Mutations in a minibinder against a Thermoplasma FeS cluster biogenesis domain-containing protein

The site on this Thermoplasma FeS cluster biogenesis domain-containing protein posed a mixed chemical problem. A binder had to satisfy the backbone hydrogen bonds of a strand, cover nonpolar side chains, and accommodate both an acidic loop and a helix bearing basic residues.

Target sequence: MSSMSWIEVRVGSGNIMVDEDLVSEVRNQYIVLRTRMENGPCQDGMCQIIRQLDVSIEDQASDGMLFFGDQDIRIAMDGQTYRSINKGREIVKIRRGRSGLQVSGFTYVT

Starting sequence of the 65-residue minibinder: SIYDFTLRIPEGADPEAIIAKVVNGMFETKKEKEKAFNIMLKRFNEVKDKPGGETPHFHFDLDLQ

All structures and outcomes described here were computed from predicted interfaces, and none was measured. Each candidate was compared with the parent sequence, meaning the best design up to that point. All mutations were in the binder.

1. Computationally, the binder carrying p.Met26Ser bound far less favorably than the parent sequence. Met26, in the binder's helix, had rested against target Leu66, Gly79 and Tyr82, spanning the target's strand and helix. With serine, no reliable complex was predicted, probably because a short polar side chain could not cover this largely nonpolar patch.

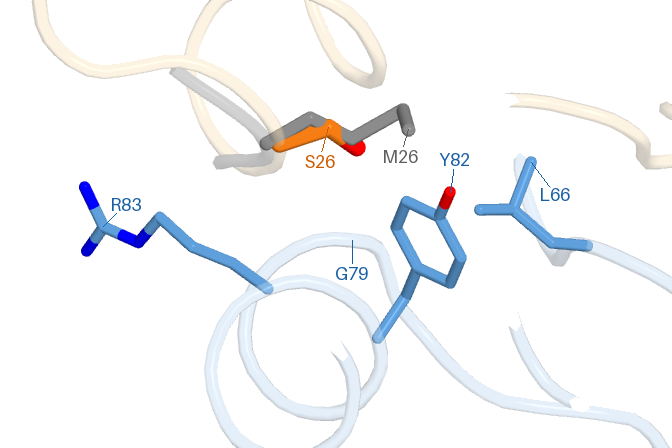
Close-up of p.Met26Ser with target Leu66, Gly79, Tyr82 and Arg83, showing the old side chain in gray, the new in orange and target residues in blue. Each close-up shows one of several predicted models, with close polar atoms joined by dashes; a bond that most other predictions lack is treated as absent in the text.

2. The p.Asn24Trp + p.Gly25Met variant was set against the parent sequence, and its predicted binding was much inferior. In the binder's helix, Asn24 had only grazed target Arg83, whereas the Gly25 backbone had hydrogen-bonded to it. The variant could not be placed with confidence. Added bulk may have crowded the target's helix, although neither mutation was tested alone.

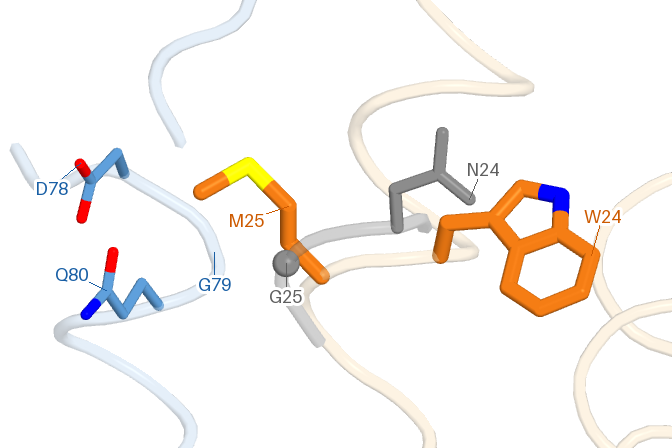
Mutations p.Asn24Trp + p.Gly25Met with target Asp78, Gly79 and Gln80.

3. The modelled interaction between the target and the p.Gly25Pro + p.Glu28Arg variant suffered severely. Binder Gly25 had bonded to target Arg83, and loop residue Glu28 had lain against that arginine while forming a salt bridge with target Lys87. No dependable binding mode remained. Proline could have distorted the helix, and the new arginine could have been repelled by these basic residues.

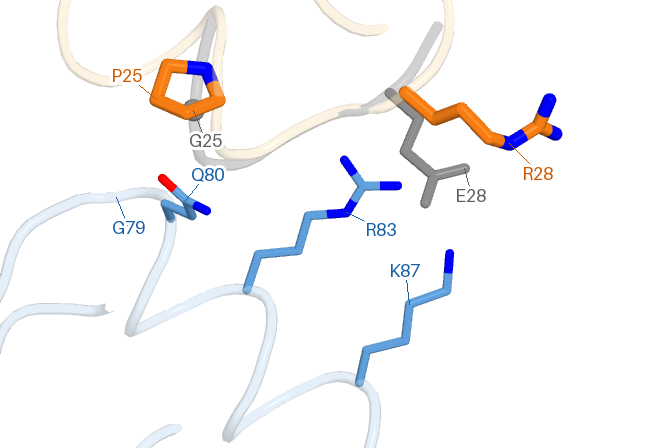
Mutations p.Gly25Pro + p.Glu28Arg with target Gly79, Gln80, Arg83 and Lys87.

4. With p.Glu28Asp, the predicted association with the target seemed to deteriorate. Aspartate formed salt bridges with both target Arg83 and Lys87, but no longer packed against Arg83 as glutamate had. The extra methylene of glutamate may therefore have mattered more than additional charge pairing.

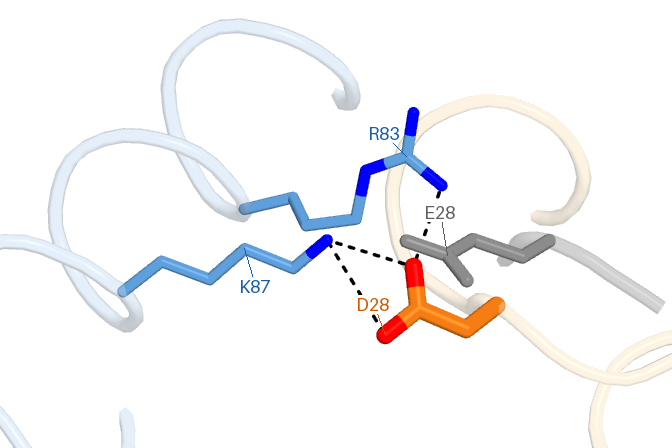
Mutation p.Glu28Asp with target Arg83 and Lys87.

5. The p.Met26Phe variant was expected to bind far less tightly than the parent sequence. In place of methionine's contacts with target Leu66, Gly79 and Tyr82, there was no credible docked arrangement. Hydrophobicity alone was apparently insufficient, and a rigid ring may have fitted poorly where a flexible chain had lain.

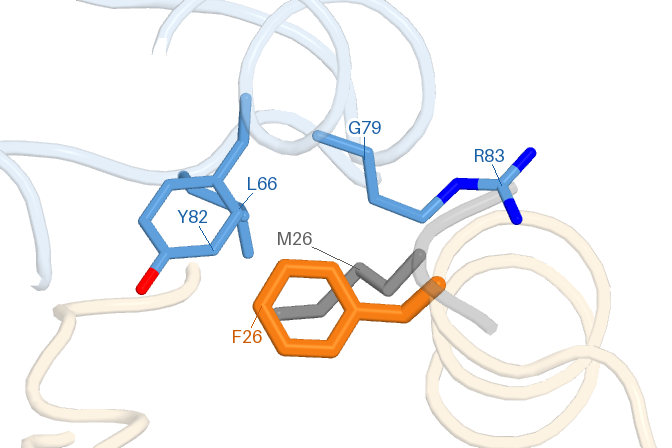
Mutation p.Met26Phe with target Leu66, Gly79, Tyr82 and Arg83.

6. For p.Phe27Tyr versus the parent sequence, the advantage in predicted binding went to the parent. The backbone of binder loop residue Phe27 had hydrogen-bonded to target Arg83, which tyrosine scarcely reached. Binder Arg8 also lost its backbone bond to target Met65. These losses suggested a shift in the binder's seating, though why a hydroxyl should cause one was unclear.

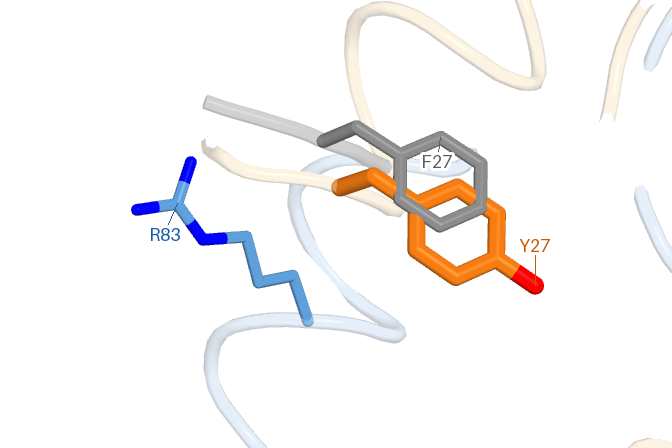
Mutation p.Phe27Tyr with target Arg83.

7. In the computation, the binder carrying p.Ile18Leu + p.Phe27Met bound comparably to the parent sequence, which was retained. Leu18, in the binder's helix, settled against target Asp63 and Gly64, which isoleucine had only brushed, but brought no net gain. Met27 preserved the backbone bond to target Arg83, so that bond did not require an aromatic side chain.

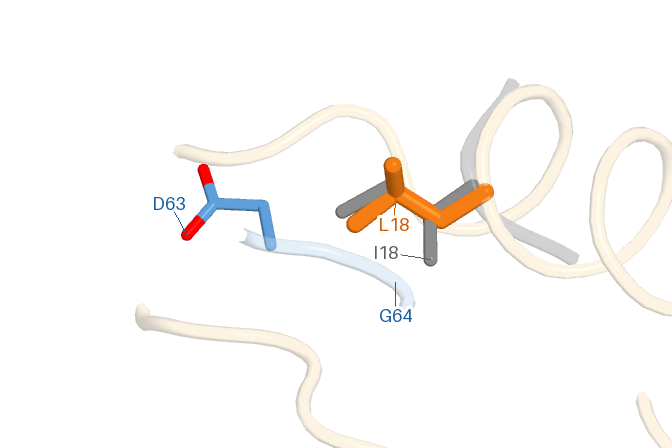
Mutation p.Ile18Leu with target Asp63 and Gly64.

8. When the p.Tyr3Gln + p.Met26Gln variant was compared with the parent sequence, its computed binding proved greatly inferior. Binder loop residue Tyr3 and helix residue Met26 had both contacted target Tyr82, and the variant yielded no trustworthy complex. Glutamine approaches methionine in length, but its amide probably suited the nonpolar patch poorly. The loss of Tyr3 may also have contributed.

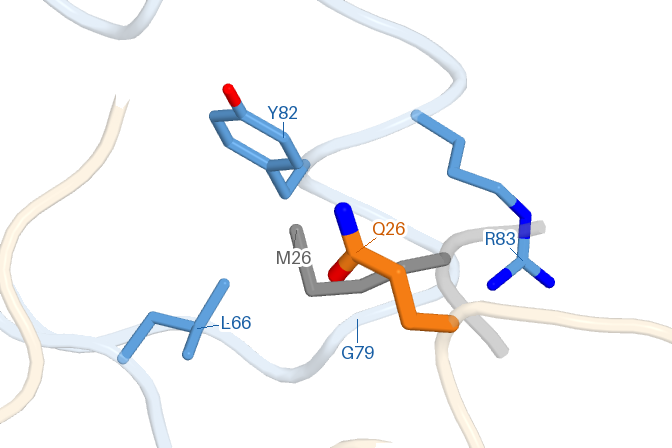
Mutation p.Met26Gln with target Leu66, Gly79, Tyr82 and Arg83.

9. The predicted interaction between the target and the p.Arg8Phe variant benefited, and this candidate became the parent sequence. Arg8, in the binder's first strand, had formed a salt bridge with target Asp63. Phenylalanine gave this up and lay against target Ala61, Ser62 and Asp63, keeping the contact with Phe67 and the backbone bonds to Gly64 and Met65. Binder Ile2 also gained contacts with target Gly12 and Ser13 and a backbone bond to Tyr82. Broader packing plausibly outweighed the lost ion pair.

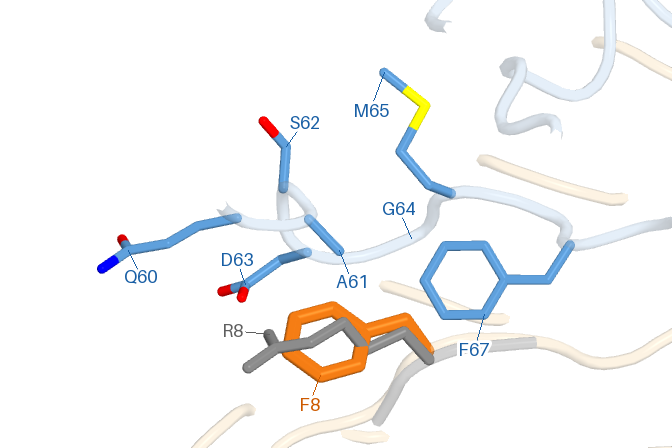
Mutation p.Arg8Phe with target Ala61, Ser62, Asp63, Gly64, Met65 and Phe67.

10. With p.Asp4Glu + p.Leu7Glu, the modelled association appeared to deteriorate sharply. In the binder's first strand, Asp4 had made only marginal contact with target Phe68, while Leu7 had covered Gly64 and Leu66. The variant's position on the target was uncertain. Burying a charge at position 7 was the likelier cause, although the mutations were not separated.

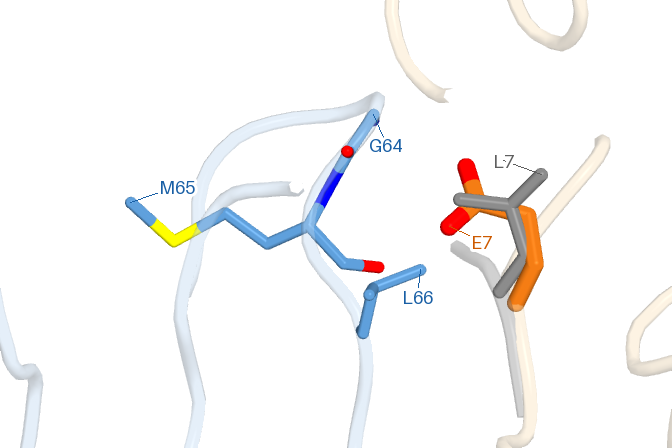
Mutation p.Leu7Glu with target Gly64, Met65 and Leu66.

11. The p.His57Val variant was predicted to bind about as well as the parent sequence and was not carried forward. Histidine and valine, in the binder's second strand, each packed against target Phe67, suggesting that this contact did not depend on the imidazole.

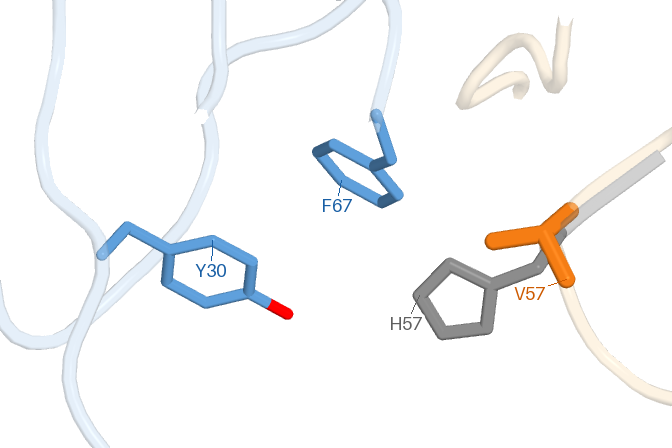
Mutation p.His57Val with target Tyr30 and Phe67.

12. Between p.Leu7Ile + p.Met26Val and the parent sequence, computed binding favored the parent. Binder Ile7 kept leucine's contact with target Leu66 but lost Gly64, while Val26 touched target Gly79 and Tyr82, as methionine had in this parent. Binder Ile2 lost its contacts with target Gly12, Ser13 and Tyr82. Either β-branched side chain may have altered the fit.

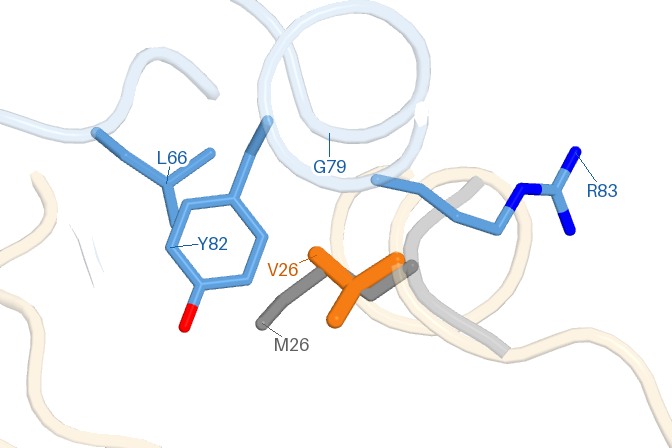
Mutation p.Met26Val with target Leu66, Gly79, Tyr82 and Arg83.

13. Computationally, the binder carrying p.Phe27Tyr + p.His57Phe bound more favorably than the parent sequence and replaced it. Binder Phe57 reached target Ala61 as well as Phe67, and Tyr27 this time kept the backbone bond to target Arg83. Binder Val22 gained contact with target Leu66. Binder Ile2 met target Arg10 but left Ser13, and both Ile2 and Tyr3 disengaged from target Tyr82. Because Tyr27 alone had been unfavorable, wider coverage by Phe57 was an attractive explanation, but the parent had since changed and neither mutation could be credited separately.

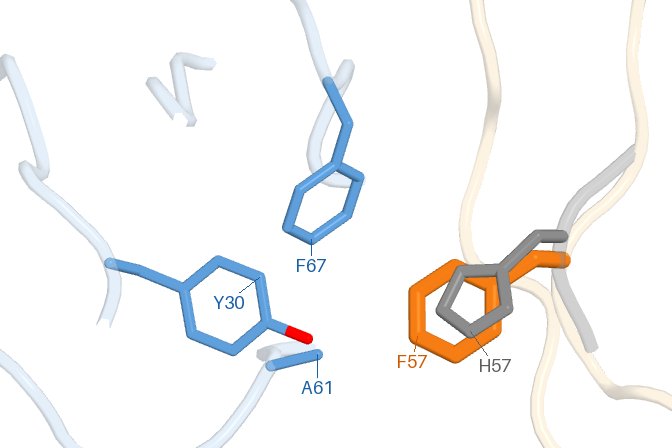
Mutation p.His57Phe with target Tyr30, Ala61 and Phe67.

14. The p.Met26Phe variant of this parent sequence was found to be far inferior in predicted binding. Methionine had been lying against target Leu66, Gly79 and Tyr82, and phenylalanine again gave no convincing complex. The intervening mutations had apparently not helped to accommodate a ring here.

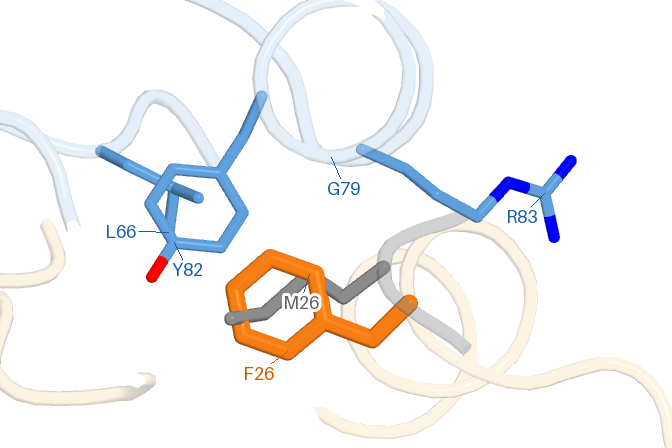
Mutation p.Met26Phe with target Leu66, Gly79, Tyr82 and Arg83.

15. The modelled interaction between the target and the p.Pro10Gly + p.Phe58Ile variant benefited, making it the parent sequence. Binder loop residue Pro10 had rested on target Asp63, whereas glycine formed a backbone hydrogen bond to it, plausibly through the amide hydrogen that proline lacks. Position 58, in the second strand, had no consistent target contact before or after, although an indirect effect could not be excluded. Binder Ile2 lost contact with target Gly12.

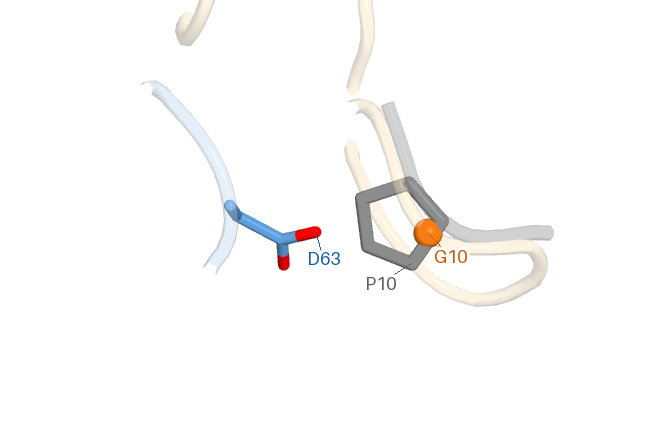
Mutation p.Pro10Gly with target Asp63.

16. With p.Ile2Lys, the predicted association seemed to hold, and the parent sequence was kept. Binder Ile2 lay against target Ser13 in this parent, whereas lysine only skimmed target Arg10, Gly12 and Tyr82. Together with its shifting partners in earlier candidates, this suggested that the side chain contributed little.

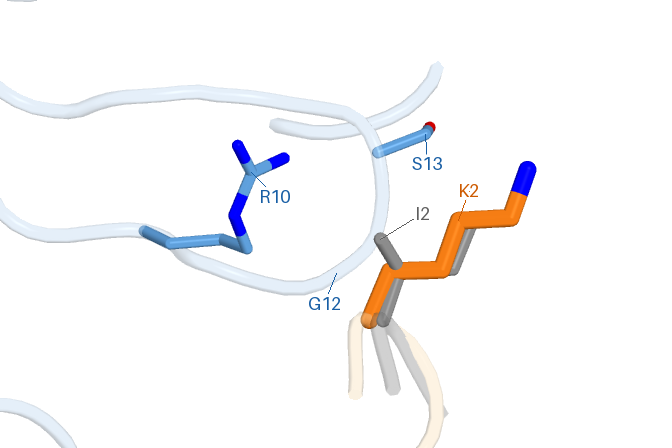
Mutation p.Ile2Lys with target Arg10, Gly12 and Ser13.

17. The p.Thr6Ser + p.Phe8Lys variant was expected to bind about as well as the parent sequence and was not adopted. Ser6, in the binder's first strand, preserved threonine's backbone bond to target Phe67. Lys8 reproduced phenylalanine's packing and backbone bonds and added a hydrogen bond to the backbone of target Ala61. Binder Ile18 lost its packing on target Asp63, as did Glu28 on target Lys87. Covering the target's loop, which arginine had not done, thus appeared more important at position 8 than aromaticity.

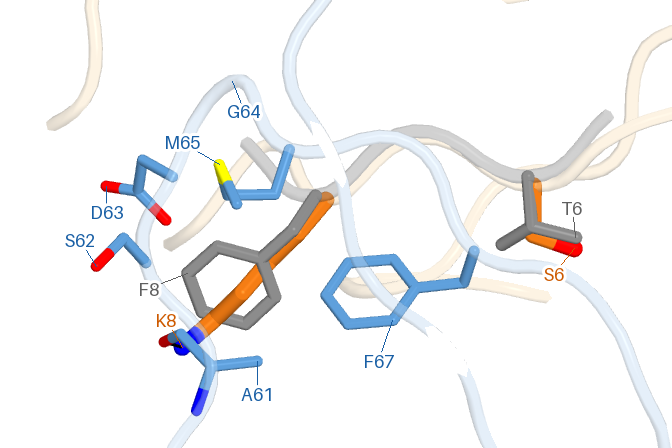
Mutations p.Thr6Ser + p.Phe8Lys with target Ala61, Ser62, Asp63, Gly64, Met65 and Phe67.

The best design overall was candidate 15, carrying p.Arg8Phe + p.Pro10Gly + p.Phe27Tyr + p.His57Phe + p.Phe58Ile. It was predicted to bind far better than the starting design, with a confidently modelled interface.

Final sequence: SIYDFTLFIGEGADPEAIIAKVVNGMYETKKEKEKAFNIMLKRFNEVKDKPGGETPFIHFDLDLQ

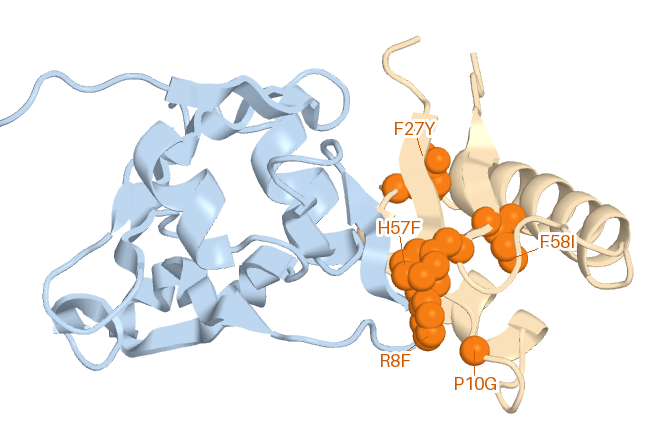
The final complex, with the target in pale blue, the binder in pale orange and side chains differing from the start as orange spheres.

The predictions favored a binder strand that paired through the backbone of positions 6 and 8 with target Gly64, Met65 and Phe67, while binder Phe5, Leu7 and Val22 covered target Gly64, Leu66 and Phe68. Methionine was preferred at binder position 26, against target Leu66, Gly79 and Tyr82. Near the target's acidic loop, the better designs had a side chain at position 8 that lay along Ala61 to Asp63, phenylalanine at 57 against Ala61 and Phe67, and glycine at 10 bonding to Asp63, although the last two arrived with other mutations. At the target's helix, the predictions favored backbone bonds from binder positions 25 and 27 to Arg83, and glutamate at 28 paired with Lys87. They disfavored serine or phenylalanine at 26 and aspartate at 28, as well as combinations that introduced glutamine or valine at 26, glutamate or isoleucine at 7, arginine at 28, or a replacement for Gly25.